# Nanobody replacements against a Streptomyces BlaI/MecI/CopY family regulator

The target was a BlaI/MecI/CopY family transcriptional regulator from an unclassified Streptomyces, possibly a single domain of it: MRQLGELEAEIMHRLWAWGRPATARDVLTDLNKKRPIAYSTVKTVADILYRKGMLRREKENRAWVYEPTCTRQQYTAALMQEALGGNPDPAGALVSFVEQITPQEADALRAALRTAKRRSET

The starting nanobody (VHH) was: QVQLQESGGGLVQAGGSLKLSCTASGLIFSRYAMGWFRQIARKKREFVASITIGGDYTNYLDSVKGRFIISRDDAKNTLYLQMNSLKPEDTAVYYCAATRFPFGPLEESGFDYWGQGTQVTVSS

In silico complex, binder last:
Amino acid sequence: MRQLGELEAEIMHRLWAWGRPATARDVLTDLNKKRPIAYSTVKTVADILYRKGMLRREKENRAWVYEPTCTRQQYTAALMQEALGGNPDPAGALVSFVEQITPQEADALRAALRTAKRRSET
Amino acid sequence: QVQLQESGGGLVQAGGSLKLSCTASGLIFSRYAMGWFRQIARKKREFVASITIGGDYTNYLDSVKGRFIISRDDAKNTLYLQMNSLKPEDTAVYYCAATRFPFGPLEESGFDYWGQGTQVTVSS
């Protein structure tokens, strides 16, 4: 899964924030508060996200209703895994990453590793 | 070395049912989203069904929705496709596929590993 394009990200961010199924029209209405955009453009990009597996859809009242198949956090984790998979030295990449994160992020990472260790031991 | 092995194909009359299996080795199966694709002679592979990590979400090709059920058993490293109300147009080689992403993509390019396929033939 590659990085989202600008409009793809705007659609996903709204659907993740709303936490409910929505139509391309619902997304369009919110996007138009900030800039003009065509309905057909929003619908085309929503269909692209559906084909990527990031959205599921059902037909309701002659319109597609979309919702995410993953959380924002699951998407971010997939991008991190893809970046590591493309590096011939993933351990070196992780060392560099850890050297650049904030203390708060380091604490979160240490907590996550403890949780992951406990799960693998049970 | 990752291996995906399909089984359960065969000849069946229209209206009948088959259950395909795909057994995985060389990977931690529970960390992969899975899919089924099919190839009708001289055509591109087409998406049939996909299932996310954990099995929380599934997607289906419109023409099989309601007739086919994708499922996974992570304890057995096995993916399934229950095919009901089979039609002659379902005749194809069926392929199992796996991706390291948690999503079930609807396109071939989203999958990293592929099985060798199993033939399903539906007679009228």

The site included the target's N-terminal Met1 and Arg2, the helix and loop from Tyr50 to Met54, strand and loop residues Arg56 and Glu67 to Cys70, and a helical face from Gln74 to Glu82. The starting binder engaged it mainly through CDR3, with Tyr57 of CDR2 lying against target Arg56 and Thr69. Residues are numbered sequentially along each chain, not by an antibody scheme.

All structures and binding changes here were computed from modelled interfaces, and none was measured. Each round made one replacement in the incumbent, the best design up to that point.

## Round 1: tyrosine in place of Pro105

Binder Pro105, in CDR3, only grazed target Arg51, Lys52 and Gly53. With tyrosine there, predicted affinity was lower, and the starting design stayed. The variant had no reliable pose. Proline restricts the backbone, so it may have mattered more for loop shape than for contact.

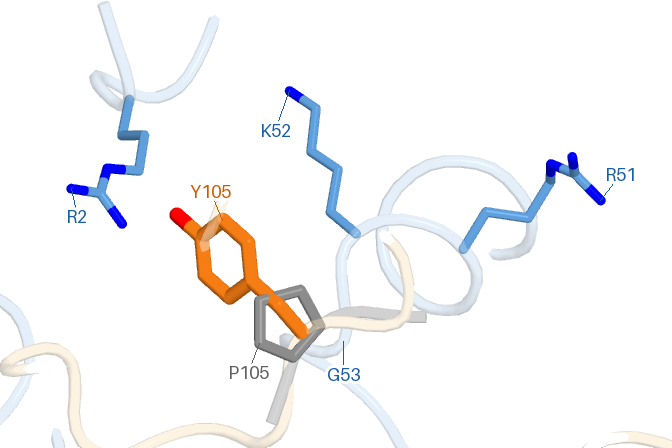
Tyrosine in place of binder Pro105 near target Arg2, Arg51, Lys52 and Gly53, with the old side chain gray, the new one orange and target residues blue. The close-ups each come from a single predicted structure, whose polar contacts are dashed; the text goes by what most predictions agree on, which may be fewer bonds.

## Round 2: tyrosine in place of Phe111

Phe111 of CDR3 had no consistent contact with the target. The tyrosine variant was more likely to bind, by the model, and became the incumbent. Tyr111 also stayed clear of the target, but binder Asp62 gained a salt bridge with target Arg57, and binder Phe103 packed against target Lys52. The effect was presumably indirect, perhaps through the seating of the loop.

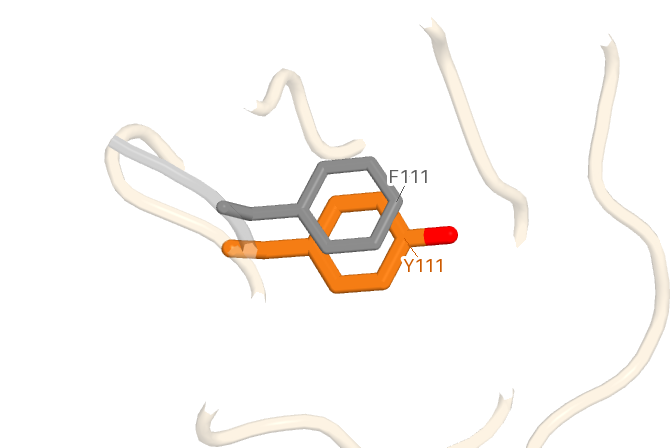
Tyrosine in place of binder Phe111, with no target residue close enough to draw.

## Round 3: asparagine in place of Thr58

Thr58, in CDR2, brushed target Arg56. Predicted affinity was essentially unchanged with asparagine, so the incumbent was kept. Asn58 touched Arg56 just as lightly, suggesting that either small polar residue suited this peripheral position.

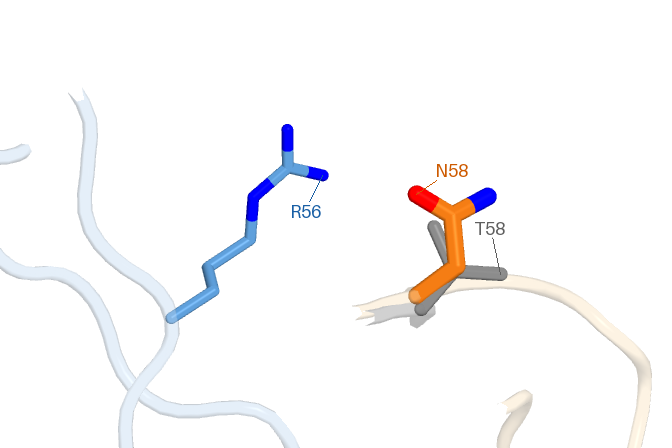
Asparagine in place of binder Thr58, beside target Arg56.

## Round 4: aspartate in place of Gly104

Gly104 of CDR3 made slight contact with target Lys52 and Gly53. Aspartate left the design far less likely to bind, by the model, and was discarded. No dependable pose emerged. Although a carboxylate might pair with a nearby lysine, the turn probably needed glycine's small size or backbone freedom.

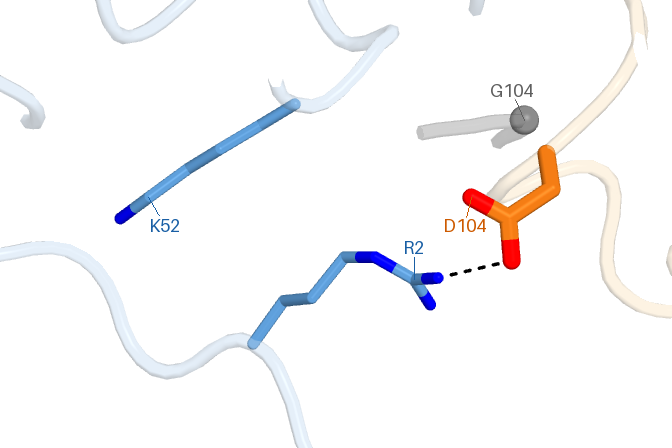
Aspartate in place of binder Gly104, with target Arg2 and Lys52.

## Round 5: isoleucine in place of Leu106

Leu106 of CDR3 packed against target Tyr50 and Arg51, and its backbone hydrogen-bonded to that of Arg51. Predicted affinity fell with isoleucine, and leucine stayed. Ile106 kept those contacts, but binder Asn59 lost a hydrogen bond to the backbone of target Leu55. Branching closer to the backbone may have shifted the fit, though the local contacts did not explain the drop.

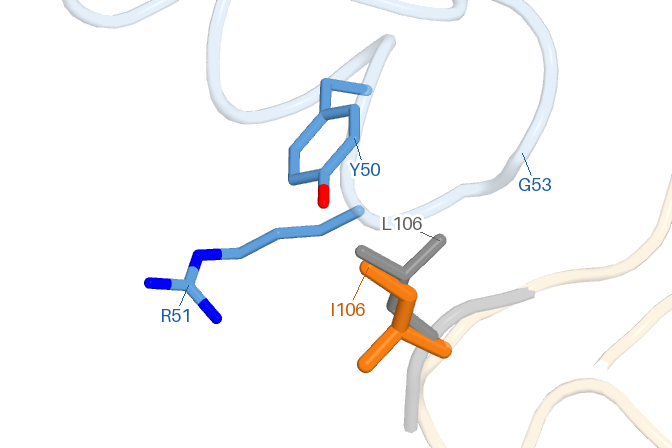
Isoleucine in place of binder Leu106, with target Tyr50, Arg51 and Gly53.

## Round 6: glycine in place of Leu106

This replacement removed the side chain that lay against target Tyr50 and Arg51. The result was a much lower predicted affinity, and the incumbent stood. The model could not place the variant with confidence. Glycine could still have offered a backbone hydrogen bond, so the likely costs were lost hydrophobic packing and a looser loop.

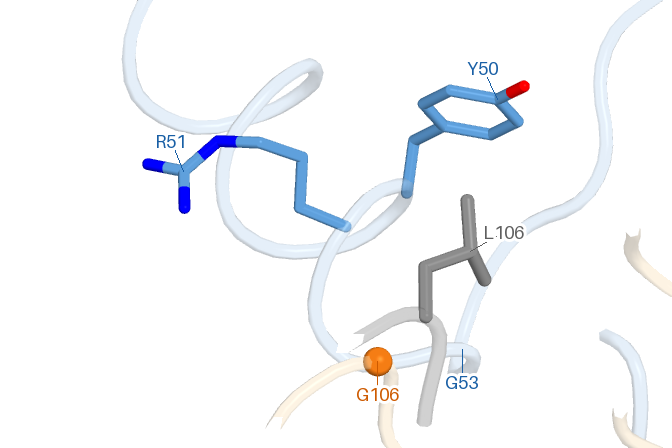
Glycine in place of binder Leu106, with target Tyr50, Arg51 and Gly53.

## Round 7: asparagine in place of Ser109

Ser109 of CDR3 made no lasting contact with the target. By the model, the asparagine variant was about as likely to bind, and it was not carried forward. Asn109 found no steady partner either, which probably explained the indifference.

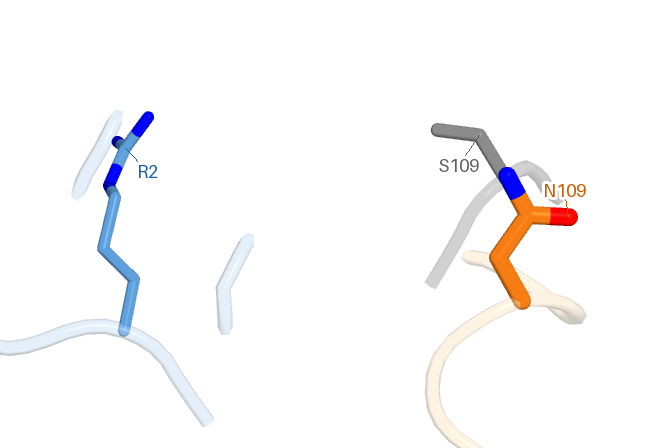
Asparagine in place of binder Ser109, with target Arg2.

## Round 8: tyrosine in place of Phe101

In the incumbent, Phe101 of CDR3 rested against target Met1 and Arg2. Tyrosine gave a higher predicted affinity and was adopted alongside Tyr111. Yet Tyr101 only skimmed those same residues, so the contacts did not account for the gain. An aromatic ring with a hydroxyl may have better suited the charged surroundings.

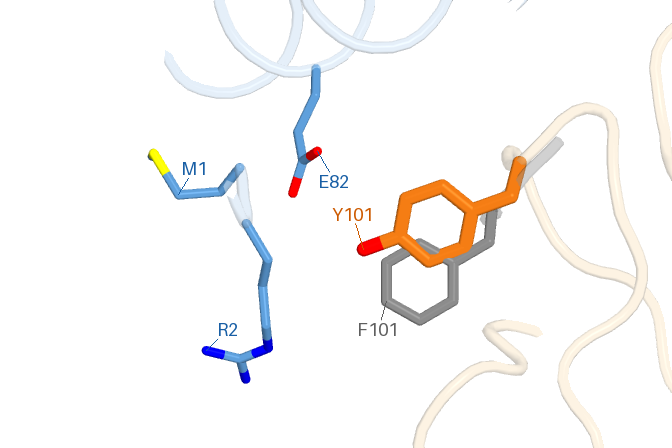
Tyrosine in place of binder Phe101, with target Met1, Arg2 and Glu82.

## Round 9: tryptophan in place of Pro105

Binder Pro105 still lay lightly against target Arg51, Lys52 and Gly53. The model rated the tryptophan variant far less likely to bind, and proline was retained. Trp105 packed against target Arg2 and Lys52, but binder Phe103 lost its packing on Lys52, and binder Glu107 lost its salt bridge with target Arg51. The bulky ring seemed to make contacts at its neighbours' expense.

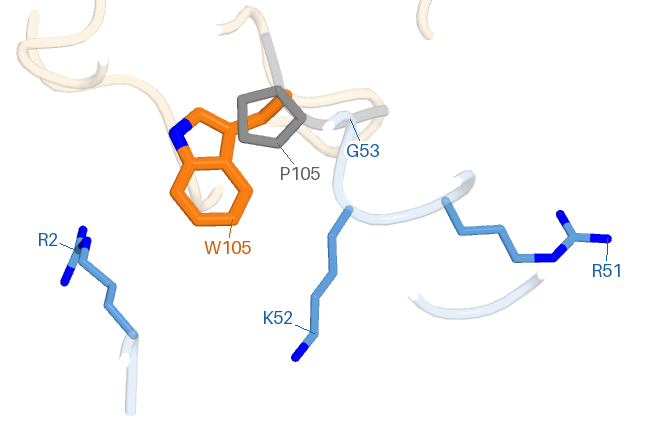
Tryptophan in place of binder Pro105, with target Arg2, Arg51, Lys52 and Gly53.

## Round 10: asparagine in place of Thr99

Thr99, near the start of CDR3, had no stable target contact. Predicted affinity rose with asparagine, making this variant the incumbent.

Asn99 hydrogen-bonded to target Arg2. Binder Ile53, Arg100 and Tyr101 gained packing against target Gln74, Glu82 and Tyr75, respectively. Meanwhile, binder Asn59 lost its contacts with target Leu55 and Arg56, and binder Pro102 left target Ala78. The amide, reaching further than threonine's hydroxyl, may have secured Arg2 and helped settle the binder against the helix.

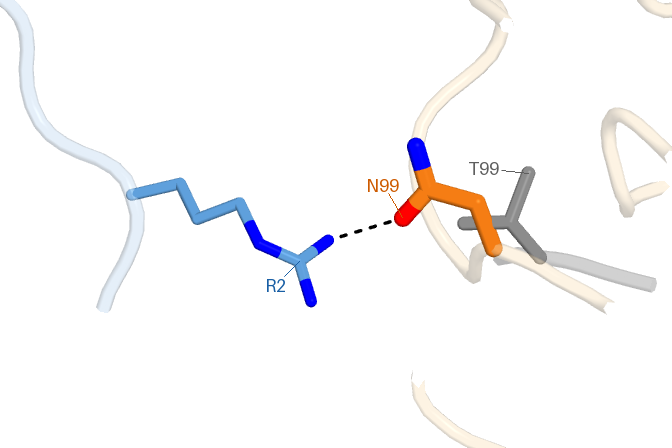
Asparagine in place of binder Thr99, with target Arg2.

## Round 11: isoleucine in place of Gly104

Binder Gly104 remained in marginal contact with target Lys52 and Gly53. With isoleucine the design was less likely to bind, by the model, so glycine stayed.

Ile104 formed a backbone-to-backbone hydrogen bond with target Gly53 and packed against target Thr69, while binder Phe103 gained target Met1 and Cys70. However, binder Ile53, Asn99 and Arg100 lost their respective contacts with target Gln74, Arg2 and Glu82. As with aspartate, adding a side chain probably disturbed the turn.

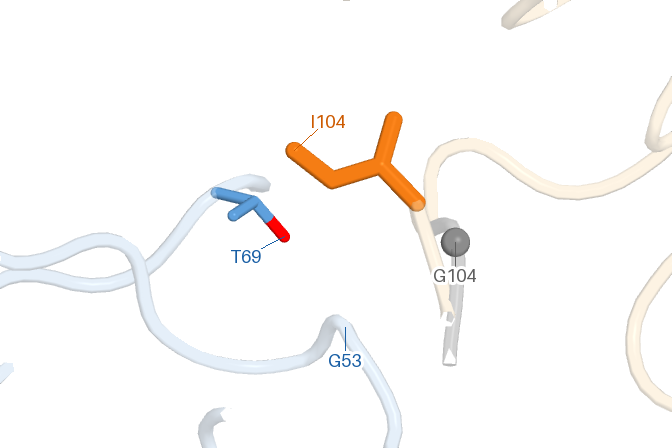
Isoleucine in place of binder Gly104, with target Gly53 and Thr69.

## Round 12: asparagine in place of Tyr101

By now binder Tyr101 packed against target Arg2, Tyr75, Ala78, Leu79 and Glu82, and hydrogen-bonded to Glu82 and the Arg2 backbone. Asparagine sharply lowered predicted affinity and was rejected.

Asn101 kept only the packing on Arg2. Binder Pro102 shifted from target Gln74 to Ala78 and binder Phe103 gained target Cys70, while binder Ile53 and Arg100 lost their packing on the helix. A short amide apparently could not span the space between the target's N-terminus and helix as the ring had.

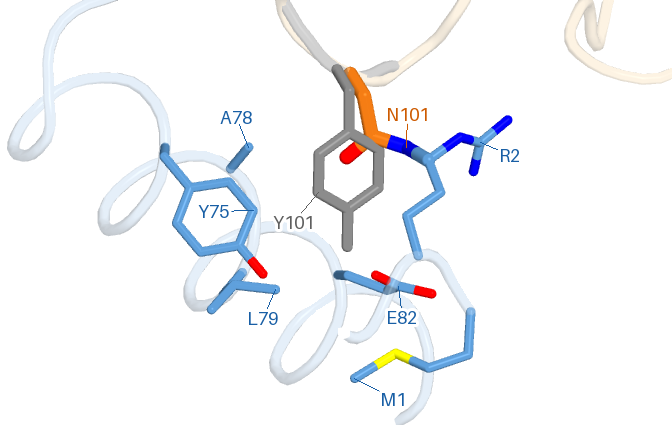
Asparagine in place of binder Tyr101, with target Met1, Arg2, Tyr75, Ala78, Leu79 and Glu82.

## Round 13: lysine in place of Pro105

Binder Pro105 now packed against target Lys52. The lysine variant was much less likely to bind, by the model, and was dropped. Its pose was uncertain. Repulsion from target Arg51 and Lys52 may have contributed, but since uncharged aromatics also fared poorly, loss of proline's compact, rigid shape was the likelier common cause.

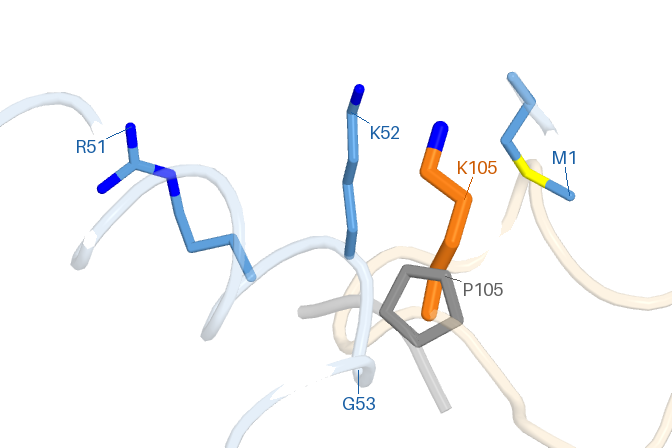
Lysine in place of binder Pro105, with target Met1, Arg51, Lys52 and Gly53.

## Round 14: tyrosine in place of Asp112

Asp112 of CDR3 formed a salt bridge with target Arg2. Predicted affinity was far lower with tyrosine, and the incumbent held. Tyr112 made no steady contact. Binder Asn99 and Tyr101 lost, respectively, a hydrogen bond and packing with Arg2, and binder Arg100 left target Glu82. The carboxylate had probably held the arginine in position for its other partners.

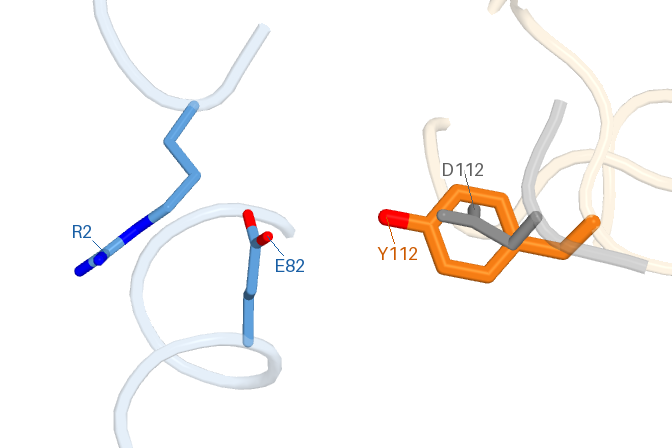
Tyrosine in place of binder Asp112, with target Arg2 and Glu82.

## Round 15: arginine in place of Asn99

Binder Asn99 was hydrogen-bonded to target Arg2. Arginine brought a large fall in predicted affinity, so asparagine remained. The variant yielded no trustworthy pose. A long, positive side chain would plausibly have crowded and repelled Arg2.

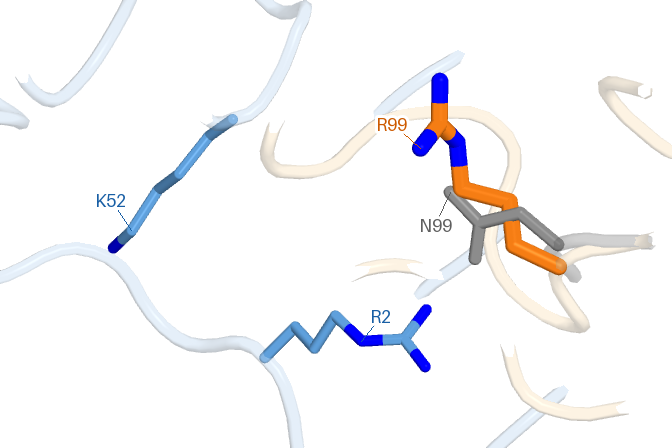
Arginine in place of binder Asn99, laid onto the earlier design's pose, with target Arg2 and Lys52.

## The final design

The best design came from round 10 and carried Asn99, Tyr101 and Tyr111. Its predicted affinity was far higher than the starting design's, and its interface was modelled with confidence.

Its sequence was: QVQLQESGGGLVQAGGSLKLSCTASGLIFSRYAMGWFRQIARKKREFVASITIGGDYTNYLDSVKGRFIISRDDAKNTLYLQMNSLKPEDTAVYYCAANRYPFGPLEESGYDYWGQGTQVTVSS

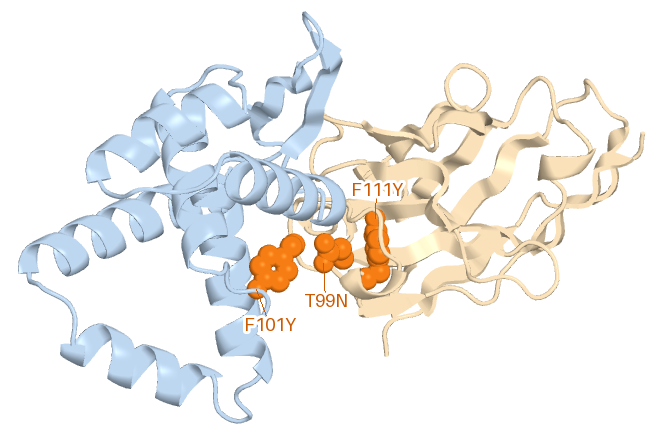
The whole final complex, with the target pale blue, the binder pale orange and side chains that differ from the start as orange spheres.

## What the predictions favored

The predictions favored a CDR3 that surrounded target Arg2 with a carboxylate at binder position 112, a neutral amide at 99 and a backbone hydrogen bond from Gly110. Tyrosine suited 101, packing against the target helix and hydrogen-bonding to its Glu82. Tyrosine was also preferred at 111, apparently indirectly.

At the loop tip, the model favored glycine at 104, proline at 105 and leucine at 106, the last against target Tyr50 and Arg51. Binder Phe103 packed against target Lys52 to Met54 and Tyr75, and binder Glu107 paired with target Arg51, though neither was varied. The untested binder residues Arg31, Tyr57 and Asn59 added hydrogen bonds to target Gln81, Glu67 and Tyr50, respectively. Asparagine at binder position 58 or 109 made little difference.

The predictions argued against placing positive charge near target Arg2 or Lys52, removing the acid at binder position 112, shrinking 101 or 106, and adding bulk at 104 or 105. New local contacts did not pay when established ones were lost elsewhere.